# Mutating a minibinder against a Thiomicrorhabdus cofactor biosynthesis protein

The target was a dinitrogenase iron-molybdenum cofactor biosynthesis domain-containing protein from Thiomicrorhabdus, possibly just one domain of it. Its site combined a strand edge (Q32 to Q36), the neighboring I28 and T30, and a helix bearing L97, M98, L100, N101 and E104.

Target sequence: MKIAISSIDGKTICGDAGSCQGFLIYEISTNQTIHQTYIELSREQILKNLTTPISDIPDHPLTDINAFITQSIEKELQSRLESDDIKVVKTKDHEPLMALNQIELTCH

Starting binder, 73 residues: SNKIIRDIFEYLIEELKKFLKGDKELDFINLDADTLKELIEAAKEEIETSKDKELFEKLLSILKIFLYILENQ

Predicted structure:
């Protein structure tokens, strides 16, 4: 399971999903490992600047994510992500690790 | 059973502290669902009593997501 979290500082959940350049990426395995990285999008890769679904952009760093956690997201972007089977979670938490269990709220 | 769960719990807390300091990977010892559930209850108890509440809240979140993934494979 691959989870993207909008993060301007690479440490906390912050920034609007559509305009944010930075994302924490958590890869959670079935053998109970968590790997974390931080990525930065180029200007043309920033989500509000895309005119097509992410699934049409195979080189986009967020193409293969299963879930997206953010504090702020516009309805049209949220609908676009959900149309690509990406689960979108809006949270009031600022700590990425505290927000991870919120993914279960929207599964099945 | 309580001693074993307590030993695992203390181990995972130390691994979590390393991960929070900057290790790129956190690895739990491929725990079964019953063990994860017992650790979840232990973490909830620590949240109620510890002055380091945020650390145990992070552990609780991780335990819950691992249990979720294990049960939904």
């Amino acid at each position: 399971m691959k989870i993207a979290i909008s993060s301007i500082d690479g440490k906390t959940i912050c920034g609007d999903a559509g305009s944010c350049q930075g994302f924490l990426i958590y890869e959670i395995s079935t053998n109970q490992t968590i790997h974390q990285t931080y990525i930065e999008l180029s200007r043309e890769q920033i989500l509000k600047n895309l005119t097509t679904p992410i699934s049409d952009i195979p080189d986009h760093p967020l193409t293969d994510i299963n879930a997206f956690i953010t504090q702020s997201i516009e309805k049209e972007l949220q609908s676009r992500l959900e149309s690509d089977d990406i689960k979108v979670v809006k949270t009031k938490d600022h700590e990425p690790l505290m927000a991870l269990n919120q993914i279960e709220l929207t599964c099945h | 059973s309580n001693k074993i769960i307590r030993d695992i719990f203390e181990y995972l807390i130390e691994e979590l502290k390393k991960f929070l300091k900057g290790d790129k990977e956190l690895d739990f010892i491929n725990l079964d669902a019953d063990t994860l559930k017992e650790l979840i209850e232990a973490a909830k108890e620590e949240i109620e009593t510890s002055k380091d509440k945020e650390l145990f809240e992070k552990l609780l979140s991780i335990l819950k997501i691992f249990l979720y993934i294990l049960e939904n494979q």

The binder paired a short strand with that edge and laid its third helix across the adjacent surface. All structures and binding outcomes here were computed, not measured. Each candidate was made from, and compared with, the best design so far, called the parent sequence.

## 1. F66R

Binder F66, in the third helix, rested against target I28, Q32, T33 and I34. Were it to become arginine, the predicted result would be a loss of binding. R66 turned toward target T30 and hydrogen-bonded to the backbone of S29 and T30, apparently poor compensation for the ring's hydrophobic packing.

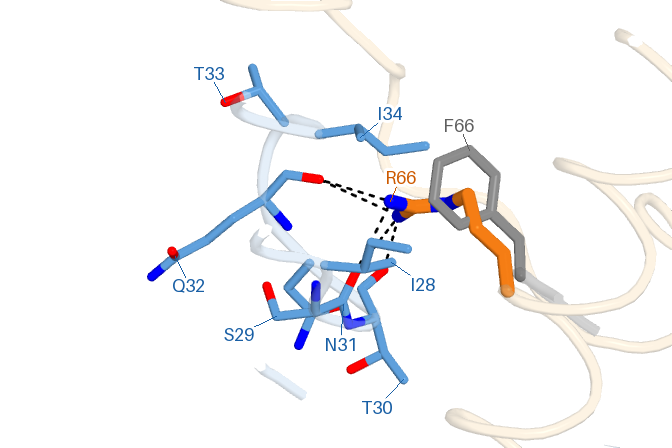
F66R with target I28 to I34, the old side chain in gray, the new in orange and the target's residues in blue. Only one of the repeated predictions is pictured each time, with dashes for its possible hydrogen bonds; a bond that most other predictions lack is treated as absent in the text.

## 2. N30Q

Binder loop residue N30 only grazed target T30, N31 and Q32. N30Q left predicted binding essentially where it was. The longer amide reached target N31, a contact that seemed to add little.

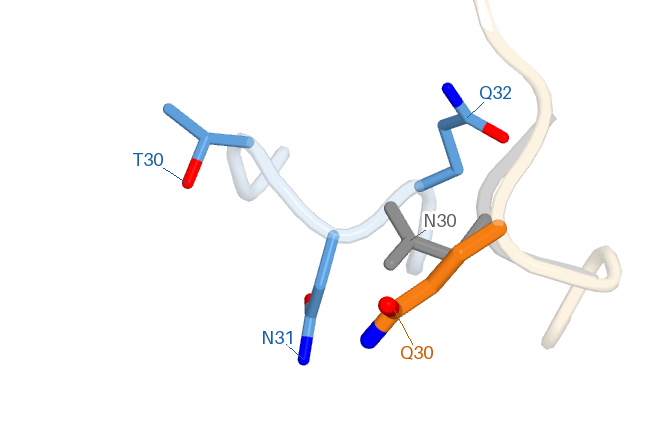
N30Q beside target T30, N31 and Q32.

## 3. L16M

L16, in the binder's first helix, made only glancing contact with target L97. Evaluating L16M suggested better binding, and it entered the parent sequence. M16 was just as peripheral, but binder F19 gained a backbone hydrogen bond to target Q36, and binder I65 reached target L100 and N101. Some packing on target I34 and M98 was lost. The flexible methionine may have let the helices settle differently.

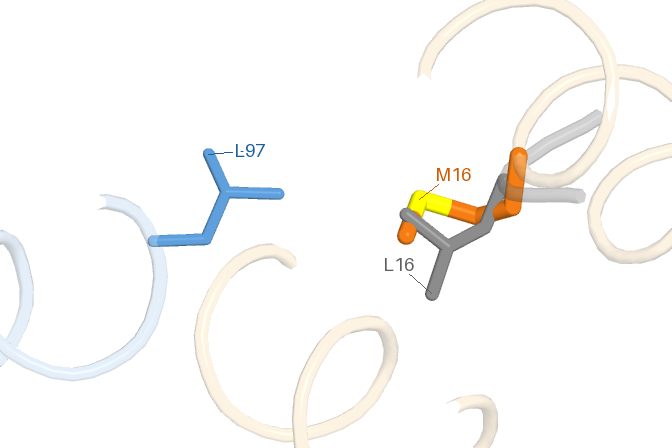
L16M near target L97.

## 4. Q73Y

Next came Q73Y, at the binder's C-terminus, where glutamine lay against target T30. It was predicted to hurt binding. The tyrosine packed on target M1 instead, while binder F19 and N30 lost their backbone hydrogen bonds to the target strand. Accommodating the ring may have shifted the binder.

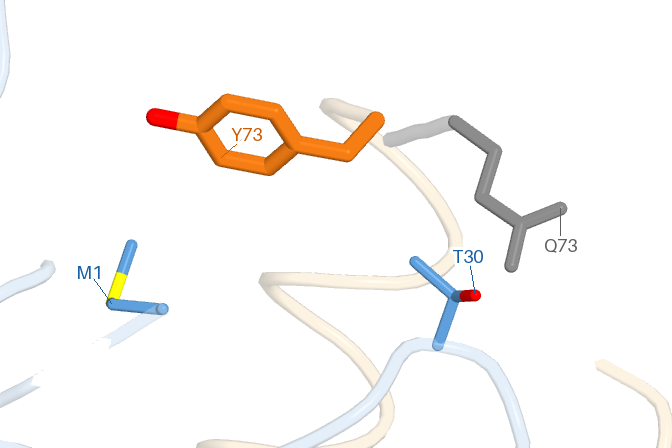
Q73Y with target M1 and T30.

## 5. Q73S

Q73S shortened that same binder side chain beside target T30. According to the model, it probably left recognition intact, and the parent sequence stood. Serine made no lasting contact with the target, suggesting that the glutamine's packing was dispensable.

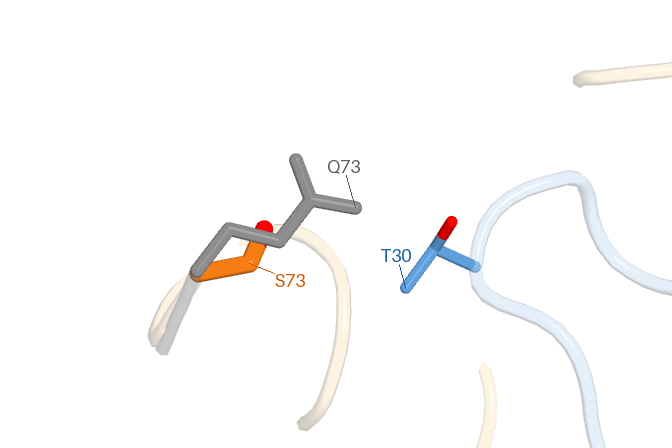
Q73S near target T30.

## 6. L26F

L26, in the binder's strand, paired backbone to backbone with target I34. With phenylalanine there, the expected result was a loss of binding. F26 kept the pairing and added packing on I34, so the contacts did not explain the decline. The ring may have been too bulky for its surroundings.

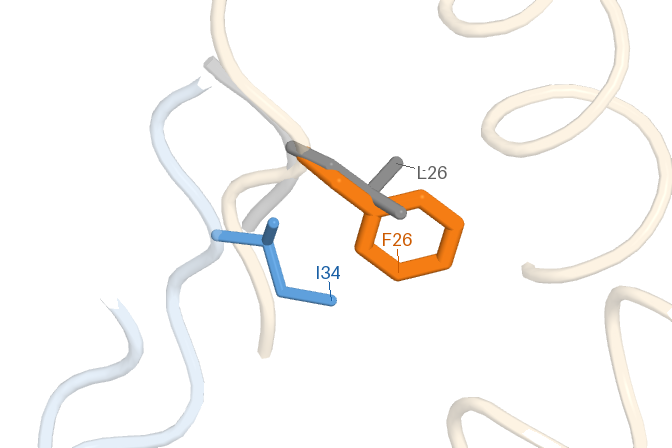
L26F against target I34.

## 7. N30K

In this parent sequence, binder N30 made a backbone hydrogen bond to target Q32. N30K pushed computed binding downward. Lysine packed on target N31, but the bond to Q32 disappeared, as did binder F19's to target Q36. Since glutamine had reached N31 harmlessly, the charge or extra length was the likelier problem.

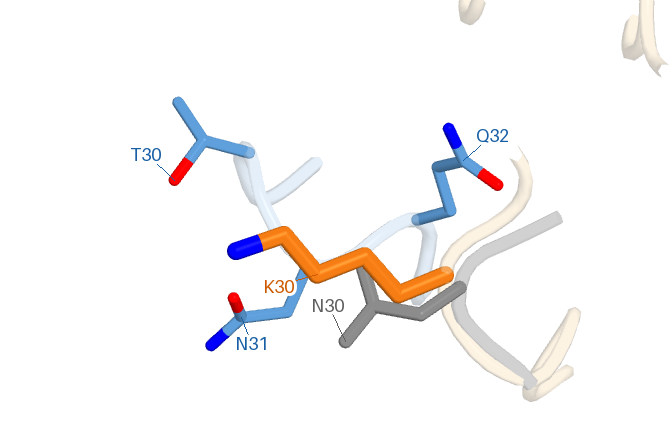
N30K beside target T30, N31 and Q32.

## 8. Y68F

Binder Y68, in the third helix, lay against target E104, L105 and T106. The calculation for Y68F suggested better binding, and it joined L16M in the parent sequence. F68 packed on E104 alone, so the gain did not come from broader contact. Perhaps the hydroxyl had been costly to shield from water without a hydrogen-bond partner.

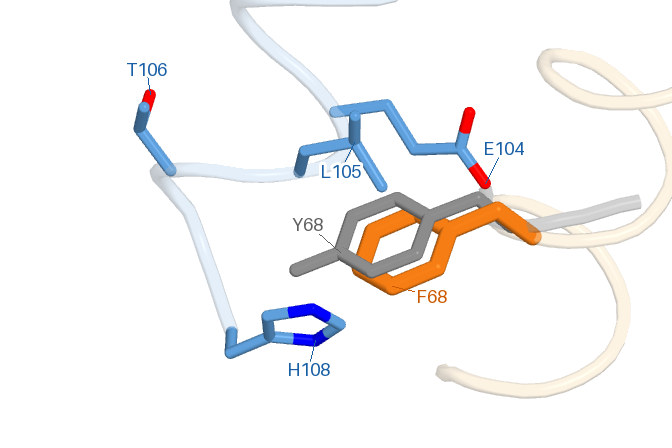
Y68F with target E104, L105, T106 and H108.

## 9. E25Q

Consider E25Q, in the binder's strand, where glutamate just brushed target T33, I34 and H35. The prediction was that it hurt binding. Glutamine sat just as lightly, so the contacts offered no explanation, though the missing negative charge was a plausible cause.

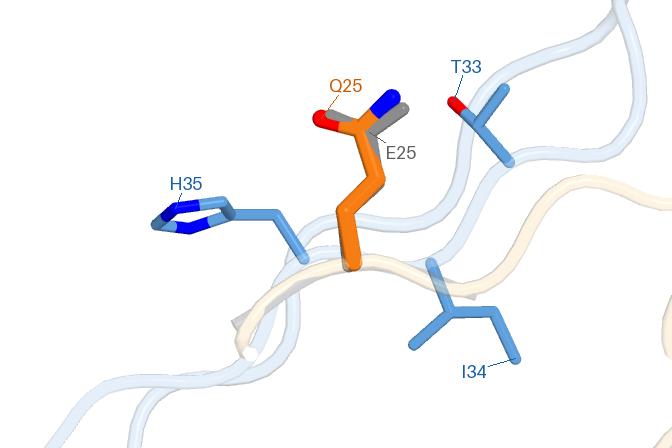
E25Q alongside target T33, I34 and H35.

## 10. I65L

Binder I65, in the third helix, nestled among target I28, L100 and N101. In the model, I65L probably left recognition unchanged, and it was not kept. Leucine gave up that packing and made a backbone hydrogen bond to N101, while binder F19 reached target Y26 and binder I62 replaced K58 against target L97. The gains and losses apparently balanced.

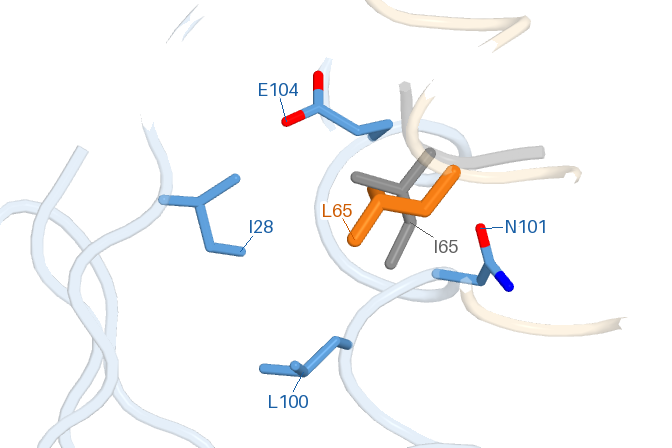
I65L among target I28, L100, N101 and E104.

## 11. F28Y

F28, just past the binder's strand, paired its backbone with target Q32. Making it tyrosine brought a large predicted loss of binding. Y28 kept the pairing and packed on Q32, but binder F19 and N30 lost their backbone bonds to the target strand, and binder E54 came close to the like-charged target E95. The hydroxyl may have been hard to accommodate without displacing the binder.

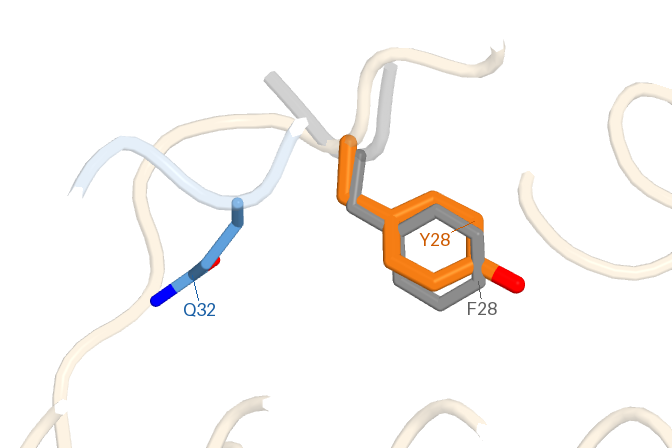
F28Y beside target Q32.

## 12. F66K

F66K put lysine in place of the binder ring that covered target I28, Q32, T33 and I34. It drove predicted binding sharply downward. K66 still touched I34 and hydrogen-bonded to the backbone of target S29 and N31, but binder N30 and L31 lost their bonds to target Q32. The ring had probably helped seat that loop as well as covering the hydrophobic patch.

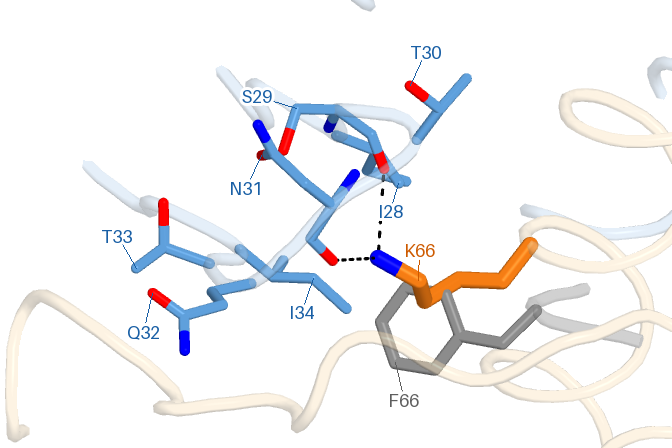
F66K with target I28 to I34.

## 13. F66R

F66R was tried again, now alongside L16M/Y68F, with binder F66 still on target I28, Q32, T33 and I34. The calculation suggested much poorer binding. Arginine again went to target S29 and T30, and the binder loop's bonds to target Q32 were lost, as with lysine. Polar bonds at the rim seemed no substitute for a ring on the patch.

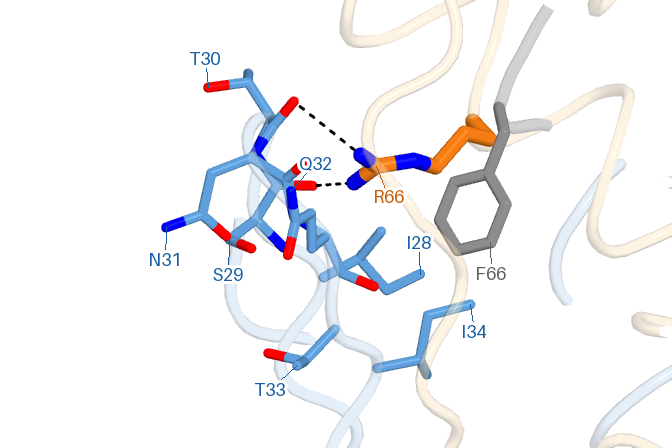
F66R in the L16M/Y68F binder, with target I28 to I34.

## 14. L70V

Then came L70V, late in the binder's third helix, where leucine scarcely reached target Q32. It made no real difference to predicted binding and was not adopted. Valine remained equally marginal, which probably explained the tolerance.

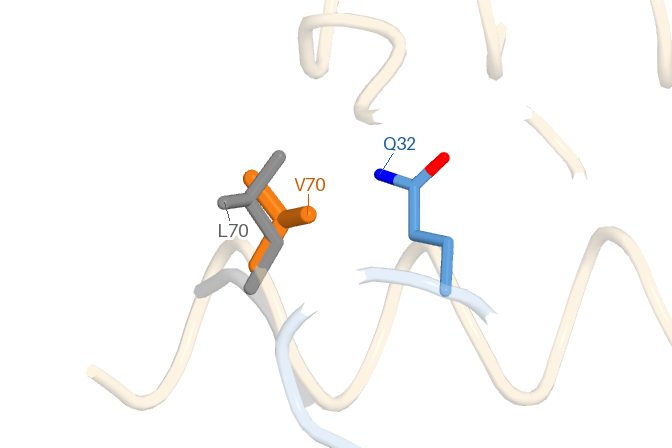
L70V near target Q32.

## 15. E25F

E25F placed a ring where the binder's glutamate skimmed target T33, I34 and H35. By the model's account, it probably impaired recognition. F25 packed on H35, evidently without net benefit. Both replacements here had removed the carboxylate, hinting that charge mattered more than contact.

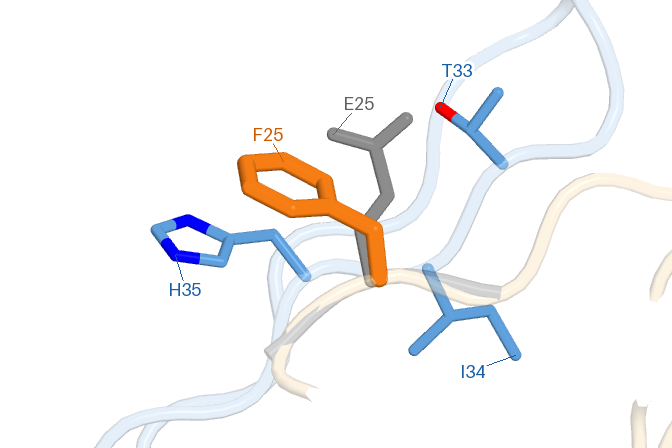
E25F alongside target T33, I34 and H35.

## 16. Q73R

In this parent sequence, binder Q73 was only loosely in touch with target T30. Arginine in its place was expected to weaken binding. R73 did pack on T30, so the contacts gave no clear reason. Taken with tyrosine and serine, the result suggested that the terminus disfavored large side chains.

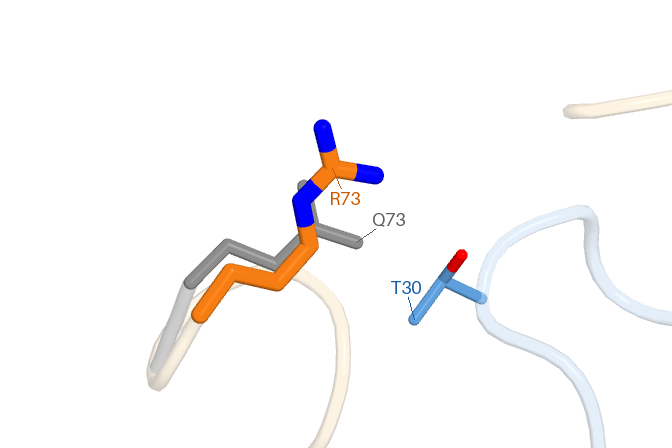
Q73R beside target T30.

## 17. G22A

G22, in the loop leading into the binder's strand, lay at the fringe of target Q36. G22A sent computed binding steeply downward. Alanine made no persistent target contact, binder F19 and D23 lost their backbone bonds to Q36, and F19 came off target I34. Glycine can adopt backbone angles that strain other residues, and this turn probably needed them.

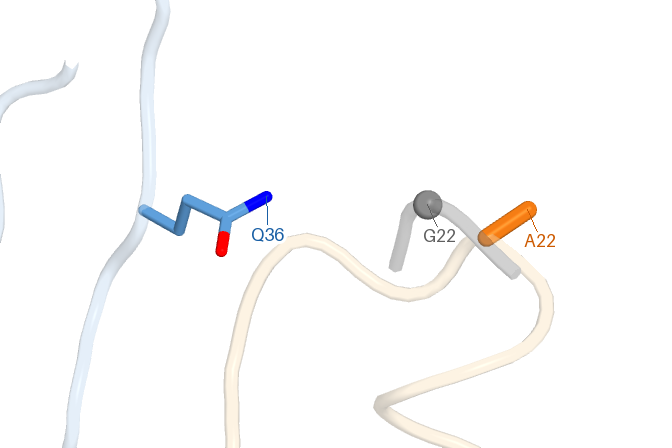
G22A near target Q36.

## 18. L26R

L26R introduced a charge where the binder's strand paired with target I34. The prediction pointed to far poorer binding. The model could not place this candidate reliably, so no new contacts could be read. With phenylalanine also disfavored, the position seemed to suit a medium-sized aliphatic side chain.

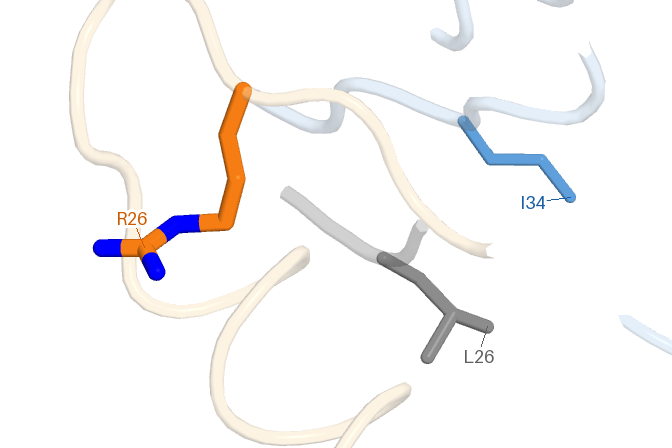
L26R, overlaid on the parent sequence's pose, with target I34.

## 19. F68L

Consider F68L, which removed the binder ring resting on target E104. It was predicted to hurt binding. Leucine touched target L105 instead. Read with Y68F, this suggested that a flat, nonpolar ring best covered the aliphatic part of E104.

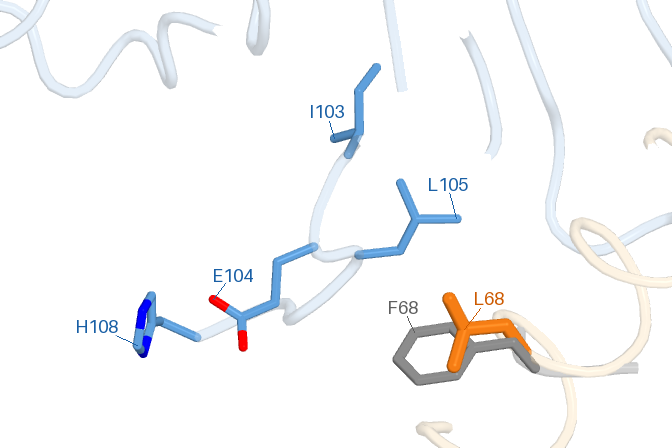
F68L with target I103, E104, L105 and H108.

## What the target wants from a binder

The best design carried L16M/Y68F. It was predicted to bind far better than the starting binder, with a confidently modelled interface.

Final binder: SNKIIRDIFEYLIEEMKKFLKGDKELDFINLDADTLKELIEAAKEEIETSKDKELFEKLLSILKIFLFILENQ

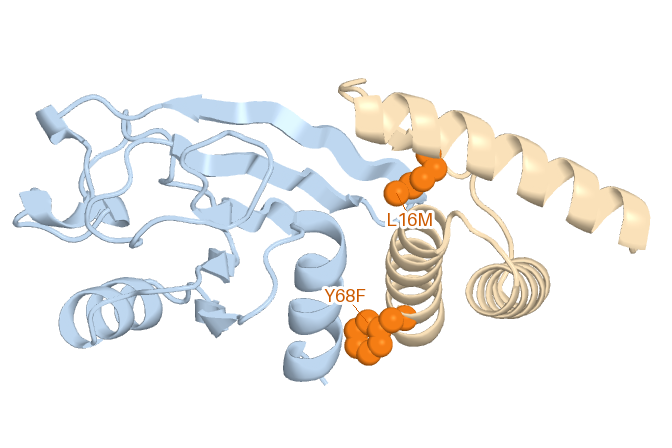
The final complex, with the target in pale blue, the binder in pale orange and the side chains of L16M/Y68F as orange spheres.

The predictions favored a binder that satisfied the target's strand edge with backbone hydrogen bonds: binder F19, D23 and K24 to Q36, L26 to I34, and F28, N30 and L31 to Q32. Supporting that arrangement, they favored glycine at binder position 22, glutamate at 25, leucine at 26, phenylalanine at 28 and a neutral amide at 30.

Beside the strand, they favored hydrophobic cover. Binder F66 lay over target I28 and I34, with F19 and I62 also on I34, and position 65 accepted isoleucine or leucine. Phenylalanine at 68 did best against target E104, and methionine at 16 seemed to help indirectly. Binder K58 kept a salt bridge to target E95, though it was never mutated.

The predictions argued against positive charge at binder positions 26, 30 and 66, hydroxyls on the rings at 28 and 68, large side chains at 26 or 73, and even a methyl group at 22. Several candidates added a contact and still fared worse, so extra contact alone was a poor guide to predicted binding.